# Reshaping a minibinder's interface with alkaline shock protein 23

The starting design was a 73-residue minibinder, modelled with its second strand paired against a strand of alkaline shock protein 23, from the Terrabacteria group.

Target sequence: MDTKTKTPFGGITISEEAIASAAVEAATSCYGVIGIANQPPKSWLREIFNVDPEPGVVVKKKSGSWHVSLYLNVMYGLKLTEIISAVQDQVKYSLEKTFDIKFKAINIFIVGVEER

Starting binder: GSTRILDLDLNAAADASEDNKFGVLAAREDGETRYSVPYRRGGETRAIRDLQAEDVSVVRVDGRRMLRVRLAD

The predicted pose of the binder on its target:
Amino acid sequence: MDTKTKTPFGGITISEEAIASAAVEAATSCYGVIGIANQPPKSWLREIFNVDPEPGVVVKKKSGSWHVSLYLNVMYGLKLTEIISAVQDQVKYSLEKTFDIKFKAINIFIVGVEER
Amino acid sequence: GSTRILDLDLNAAADASEDNKFGVLAAREDGETRYSVPYRRGGETRAIRDLQAEDVSVVRVDGRRMLRVRLAD
Repeated sequence: MDTKTKTPFGGITISEEAIASAAVEAATSCYGVIGIANQPPKSWLREIFNVDPEPGVVVKKKSGSWHVSLYLNVMYGLKLTEIISAVQDQVKYSLEKTFDIKFKAINIFIVGVEER
Repeated sequence: GSTRILDLDLNAAADASEDNKFGVLAAREDGETRYSVPYRRGGETRAIRDLQAEDVSVVRVDGRRMLRVRLAD
């Protein structure tokens, strides 16, 4: 789904695919992030959080605001919540700067922890 | 109150009917981050909700990677 954003130079179409790609790039550039997880636990998401399971990254626009959820594998030996916070900050900053839109929610689901 | 420590095995199946292990959800909305830990135990899916950042860590216990969750009673 694309969203048209006006600029002094005309309209620009913003696609959810472009946002998702930028979110992945921002997240994977953070120290401690191994990569995007492919398979979130389906039963967990529906039973506990009332969300449908989605692979990797979910981008949604609701009431003029954007929501991004990322499913990640991260490196063992680092403080988990510091990795998460850095990713949330970097993703929000990068997306808002790149697309000139506001993101209301940046949600991170850590699916696994790997040794590197 | 007292404090309890729950260690969840990162590499073990929660039960015979599921392949999934655990996860940490960090939901940030309007600048506030809340942590939750979904897991499976005895064939049930459960969640530890309303955790702070200092309540969640990854540790090694007896050579196994464990998600450590600090619980308040």

Binder V24, A26 and R28 made backbone hydrogen bonds with target I110, I108 and I106. The binder's third and fourth strands covered the target helix bearing W44, I48 and F49, while its fifth and sixth met target Y76, V113 and E115.

All structures and outcomes here were predicted by computer, with no experiment behind them. Each trial was compared with the best design so far, called the parent.

## Trial 1: G23->V

Binder G23, in the second strand, only grazed target W44, F109 and I110. This strand substitution was predicted to strengthen binding, and it was kept. Valine packed against target W44 and F109, probably filling space that glycine left empty while also favoring a strand conformation.

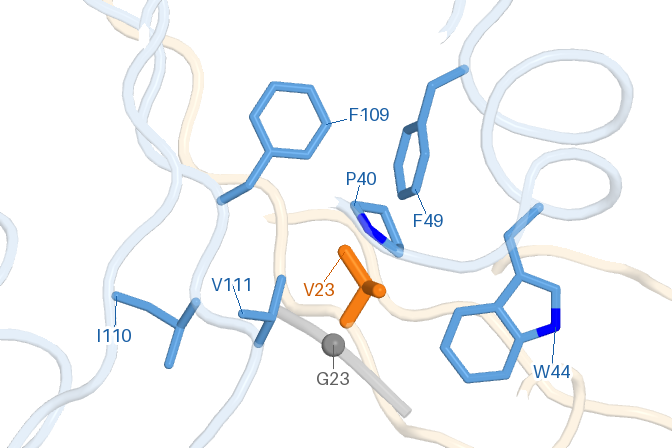
G23->V is shown with the old residue in gray, the new in orange, and target residues, including W44, F109 and I110, in blue. Throughout, dashed lines are the polar contacts of just the one model drawn; a bond that most other predictions lack is treated as absent in the text.

## Trial 2: F22->A

Next door, binder F22 lay against target I110, G112 and V113. The predicted effect of F22->A on binding was positive, and the variant became the parent. Alanine merely brushed target W44, but binder L10 gained contact with target I110, V111 and G112. The bulky ring may have been keeping that leucine from settling.

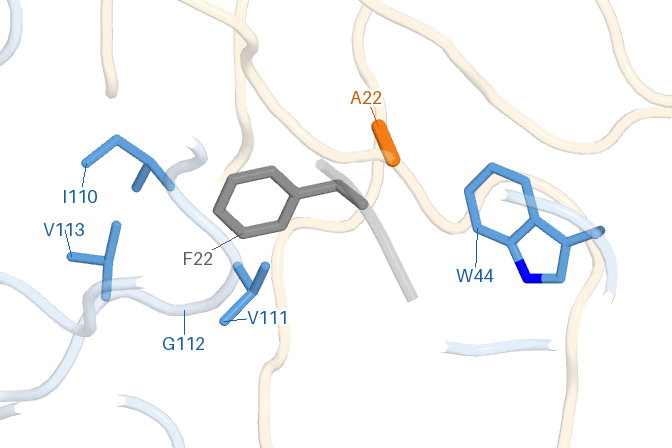
F22->A is shown with target W44 and I110 through V113.

## Trial 3: L10->T

Binder L10, in a loop, now covered target I110 through V113. The L10->T variant was predicted to perform far worse than the parent and was dropped. Threonine kept only a faint contact with target W44, binder V23 lost target L45 and F109, and new contacts formed around target K79 and L80. A shorter, more polar side chain apparently could not anchor the loop on this nonpolar stretch.

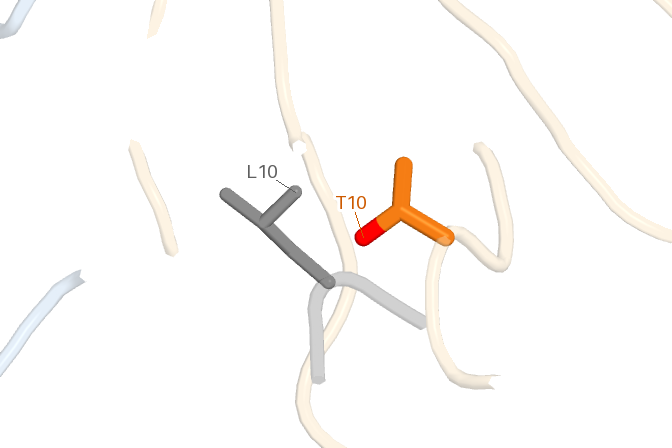
L10->T is shown with the parent laid onto the variant's pose and no target residue close enough to draw.

## Trial 4: L25->Y

Binder L25, in the second strand, rested on target F49 and F109. L25->Y was predicted to leave binding about as it was, so leucine stayed. Tyrosine kept both contacts and added a hydrogen bond to target N107, perhaps worth little because both partners could otherwise bond with water.

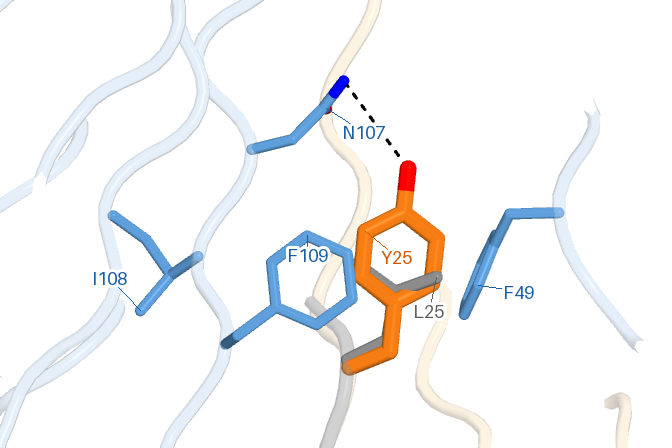
L25->Y is shown with target F49, N107 and F109.

## Trial 5: E18->A

Binder E18 reached from a loop to hydrogen-bond with target W44. The computed effect of E18->A on binding was roughly neutral, and it was not adopted. Alanine made no lasting contact, while binder L10 lost target G112 and binder V23 lost target L45. These interactions seemed dispensable in this parent.

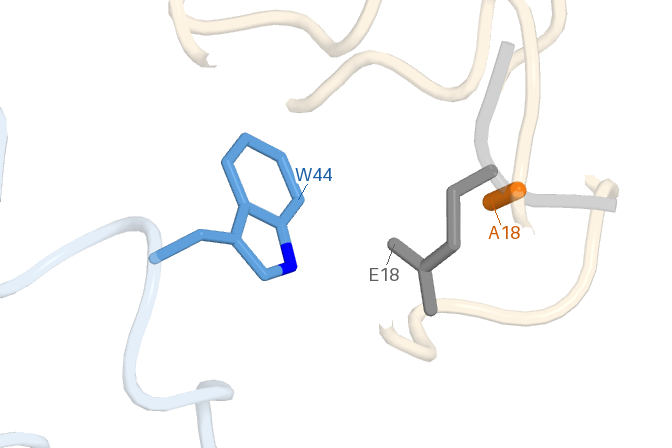
E18->A is shown with target W44.

## Trial 6: R28->N

Binder R28, in the second strand, hydrogen-bonded to S85 and Q88 on a target helix and formed a salt bridge with its D89. The R28->N variant was predicted to bind far worse than the parent and was discarded. It could not be placed reliably on the target, leaving no contacts to interpret. Asparagine's short reach and low preference for strands may both have mattered.

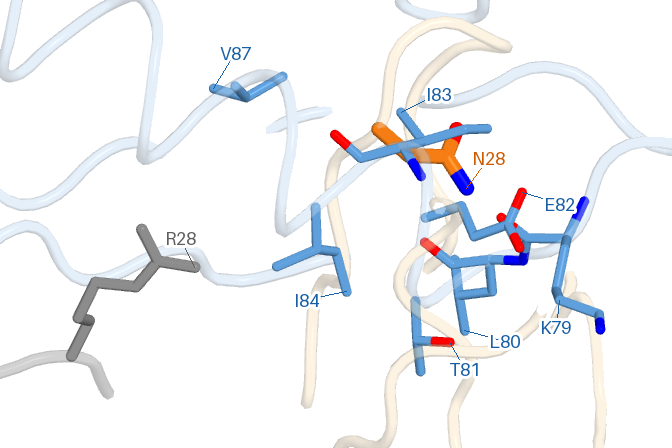
R28->N is shown with the variant laid onto the parent's pose, alongside target K79 through I84 and V87.

## Trial 7: A12->L, V24->F, E29->Q and P38->A

Binder A12, in a loop, skimmed the target around V111. In the second strand, binder V24 paired with target I110 and binder E29 touched target A105; in the third, binder P38 touched target L45. Together, these substitutions were predicted to strengthen binding, and all four were carried forward.

Binder L12 packed against target W44 and V111, adding a backbone hydrogen bond to the latter. F24 kept its pairing and reached target L80 and I84, Q29 met target K104, and A38 sat on target I48 and F49. Greater nonpolar burial probably outweighed hydrogen bonds lost elsewhere, though no single substitution could be credited.

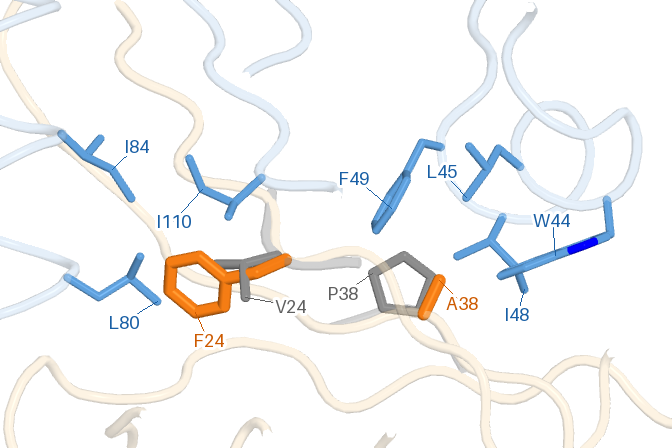
V24->F and P38->A are shown with target I48, F49, L80, I84 and I110.

## Trial 8: R28->V

Binder R28 still linked the paired strands to target S85, Q88 and D89. The predicted effect of R28->V on binding was negative, so arginine stayed. Valine kept the backbone bond to target I106 and touched Q88, but binder A26 and D30 lost hydrogen bonds to target Q88 and K104. Valine suits strands, so its short, nonpolar side chain was the likelier problem.

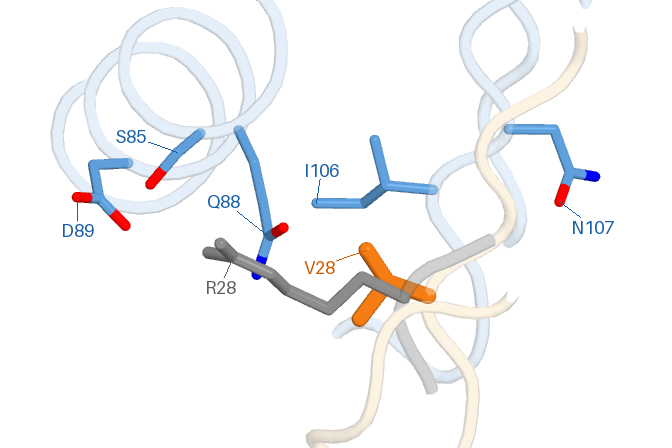
R28->V is shown with target S85, Q88, D89 and I106.

## Trial 9: F24->M

Binder F24 nestled among target L80, I84 and I110. In the predictions, the F24->M variant fared far worse than the parent and was set aside. The pose shifted: methionine lay against target L45, F49, F109 and V111, and backbone bonds to target I110 and V111 disappeared. A flexible chain apparently could not hold the position as the rigid ring had.

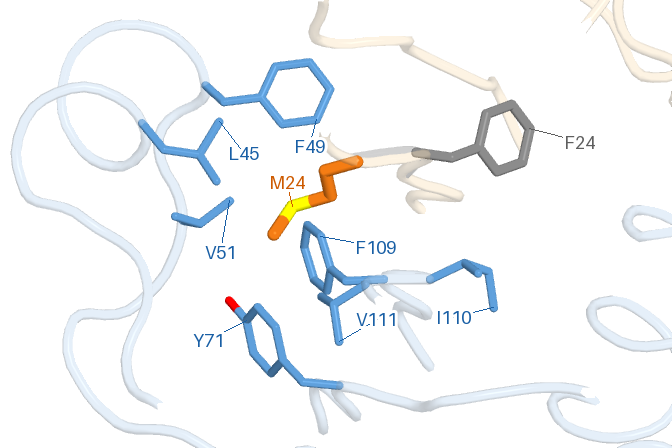
F24->M is shown with target L45, F49, F109 and V111.

## Trial 10: V23->I, R28->L, R40->M and R60->Y

Binder V23 touched target L45, F109 and V111, and binder R28 held target S85, Q88 and D89. Binder R40, in the third strand, lay on target W44, while R60, in the fifth, formed a salt bridge with target E115. This set of strand substitutions was predicted to weaken binding greatly and was rejected.

I23 added contacts, M40 stayed on target W44, and Y60 met target Y76 and hydrogen-bonded to E115. However, L28 and Y60 gave up the arginines' salt bridges, and binder D30 lost its backbone bond to target K104. These polar losses may have added up.

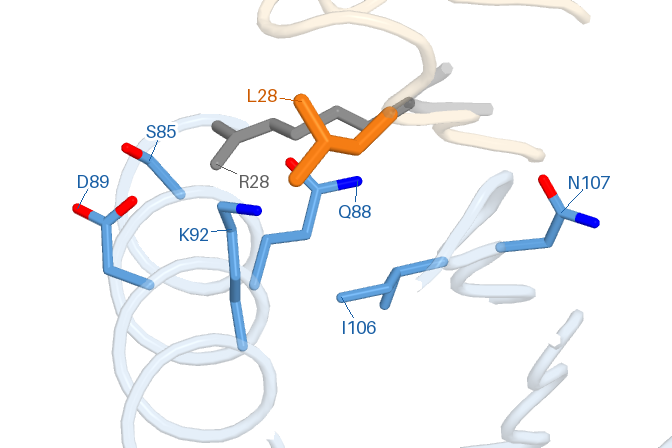
R28->L is shown with target S85, Q88, D89 and I106.

## Trial 11: Y35->E, Y39->P, A47->T and R65->V

In the binder's third strand, Y35 touched target T81 and Y39 grazed target W44. Binder A47, in the fourth, met target I48, and R65, in the sixth, engaged target Y76, V113 and E115. The computed effect on binding was strongly negative, and the parent stood. No dependable pose emerged. Proline, which lacks a backbone hydrogen-bond donor, may have disrupted the sheet, but it was not tried alone.

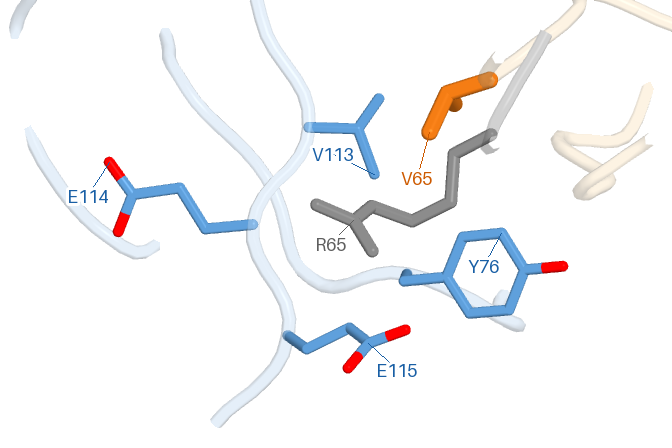
R65->V is shown with target Y76, V113 and E115.

## Trial 12: R65->Y

Binder R65 leaned on target Y76, bonded to the backbone of V113 and formed a salt bridge with E115. The R65->Y variant was predicted to perform on par with the parent, which was retained. Tyrosine packed against target Y76 and V113 and hydrogen-bonded to E115, plausibly an even exchange.

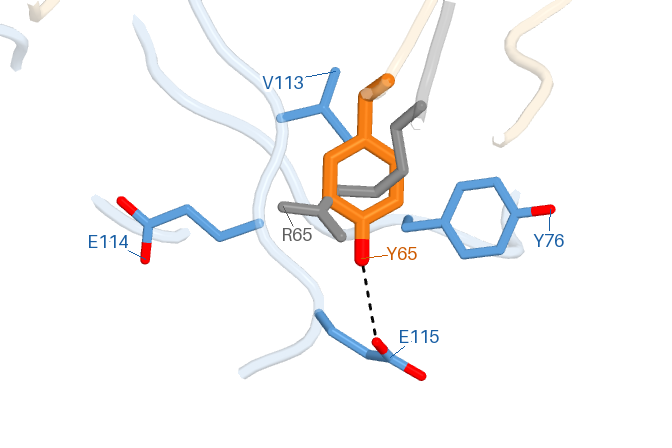
R65->Y is shown with target Y76, V113 and E115.

## Trial 13: F24->A

The ring of binder F24 spanned target L80, I84 and I110. Trimming it with F24->A was predicted to weaken binding, so phenylalanine stayed. Alanine touched only target F49 and lost the backbone bond to I110. As with methionine, this suggested that the ring helped keep the strands aligned.

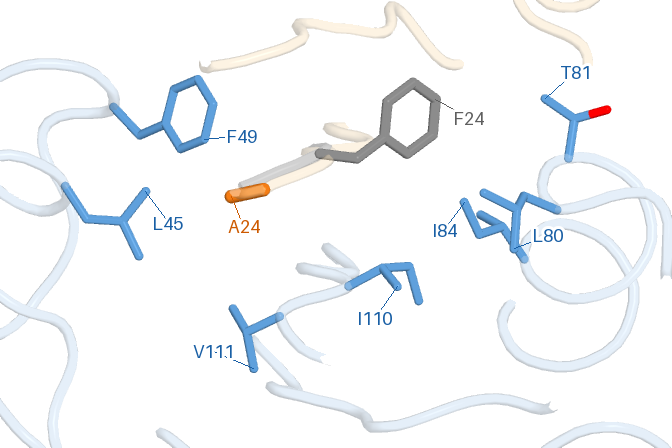
F24->A is shown with target F49, L80, I84 and I110.

## Trial 14: R28->L

Binder R28 offered its charged tip to target S85, Q88 and D89. The modelled effect of R28->L alone on binding was negative, and it was dropped. Leucine packed against target Q88 and I106 but could not replace the polar bonds, and binder D30 again lost its backbone bond to target K104. The decline was smaller than in trial 10, implying that the other substitutions there had added to the cost.

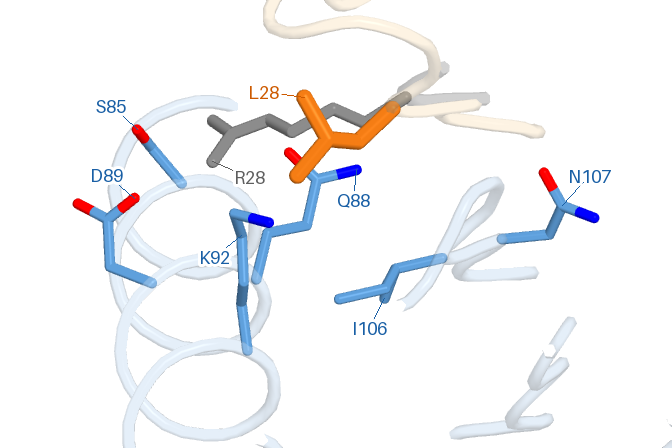
R28->L is shown with target Q88, D89, K92 and I106.

## Trial 15: R28->Y

Binder R28 both paired with target I106 and reached the helix around target Q88. The R28->Y variant was expected to bind about as well as the parent, and arginine was retained. Tyrosine packed against target K92 and I106, and binder D30 kept its backbone bond. The salt bridge therefore seemed replaceable, perhaps by a side chain long enough to find other contacts.

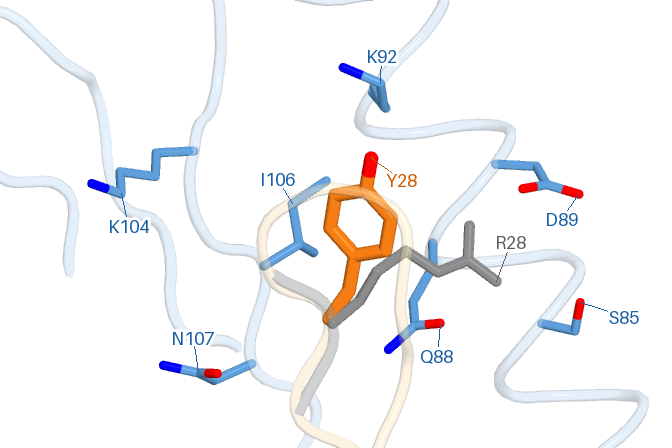
R28->Y is shown with target Q88, D89, K92 and I106.

## Trial 16: Q52->R

Binder Q52 sat in a loop without persistent target contact. This loop substitution was predicted to leave binding essentially unchanged and was not kept. Arginine found no steady partner either, which probably explained the result.

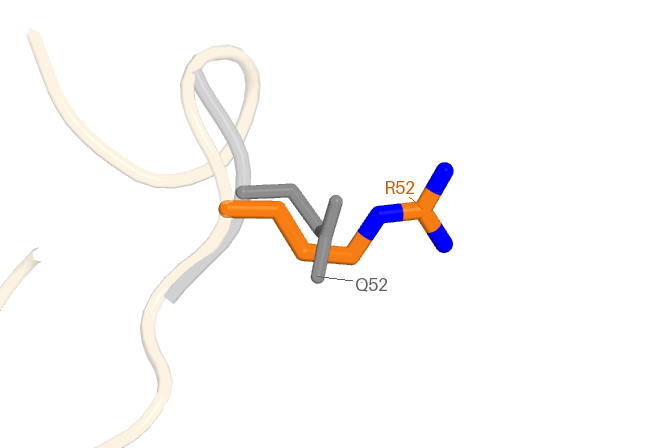
Q52->R is shown with no target residue close enough to draw.

## Trial 17: E18->D, L25->E, R28->Y and R40->E

In this parent, binder E18 formed a salt bridge with target K42 and bonded to W44. Binder L25 covered target F49 and F109, binder R28 held the helix around target Q88, and binder R40 lay on target W44. The predicted effect on binding was sharply negative, and the set was discarded.

D18 and E40 scarcely reached the target, Y28 kept target I106, and E25 remained against target F49 and F109. Burying a charge on those rings was a plausible cost, though it could not be separated from the lost contacts.

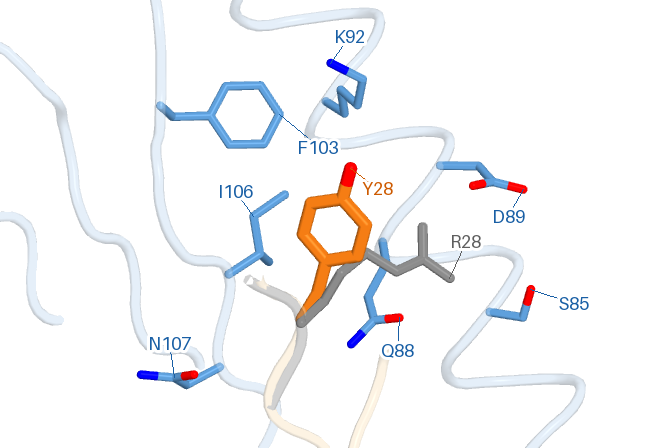
R28->Y is shown with target Q88, K92, F103 and I106.

## Trial 18: D30->A, A53->P, V56->E and R60->F

In the binder's loops, D30 held target K104 by a backbone bond and a salt bridge, and A53 touched target T81. In its fifth strand, V56 grazed target T81 and R60 paired with target E115. The variant was predicted to perform worse than the parent and was not adopted.

P53 and E56 both bonded to target K79, with E56 adding a salt bridge, but A30 and F60 made only glancing contact. The new interactions apparently did not repay those lost at target K104 and E115.

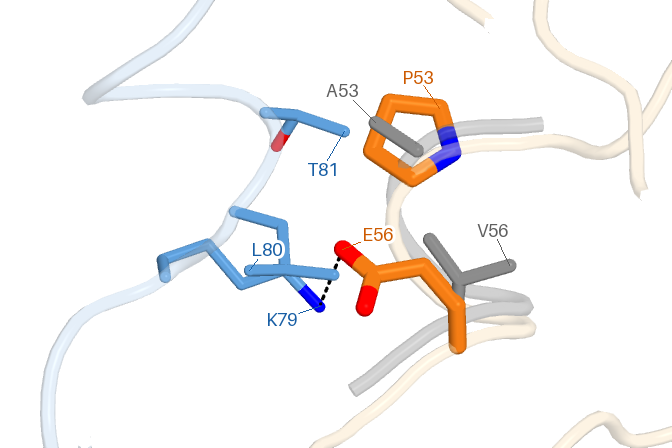
V56->E and A53->P are shown with target K79, L80 and T81.

## The best design and what the predictions favor

The variant from trial 7 ranked highest, with predicted binding far better than the start's. It carried A12->L, F22->A, G23->V, V24->F, E29->Q and P38->A.

Final binder: GSTRILDLDLNLAADASEDNKAVFLAARQDGETRYSVAYRRGGETRAIRDLQAEDVSVVRVDGRRMLRVRLAD

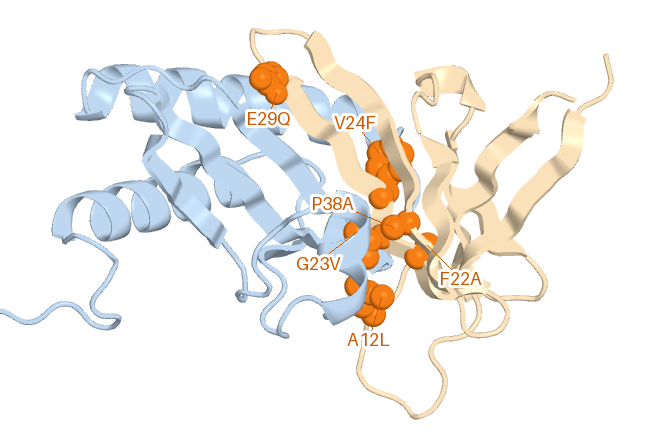
The final complex is shown with the target in pale blue, the binder in pale orange, and side chains that differ from the start as orange spheres.

The predictions favored a binder strand paired along target I106 to I110 and flanked by nonpolar packing. In the binder, that meant valine at 23 against target F109, phenylalanine at 24 against target L80 and I84, and a small residue at 22 leaving room for leucine at 10. Leucine at 12 extended the pairing to target V111, though its own contribution was not isolated.

Binder position 28 did best with a long, polar-tipped side chain, either arginine or tyrosine, and the same pair served at 65. Position 25 accepted leucine or tyrosine against target F49 and F109.

The predictions disfavored threonine at binder position 10, methionine or alanine at 24, and shorter side chains at 28. Less certainly, since the evidence came from combined substitutions, they argued against proline within the sheet, acidic residues facing the target's aromatic rings, and giving up the salt bridges to target K104 and E115 together.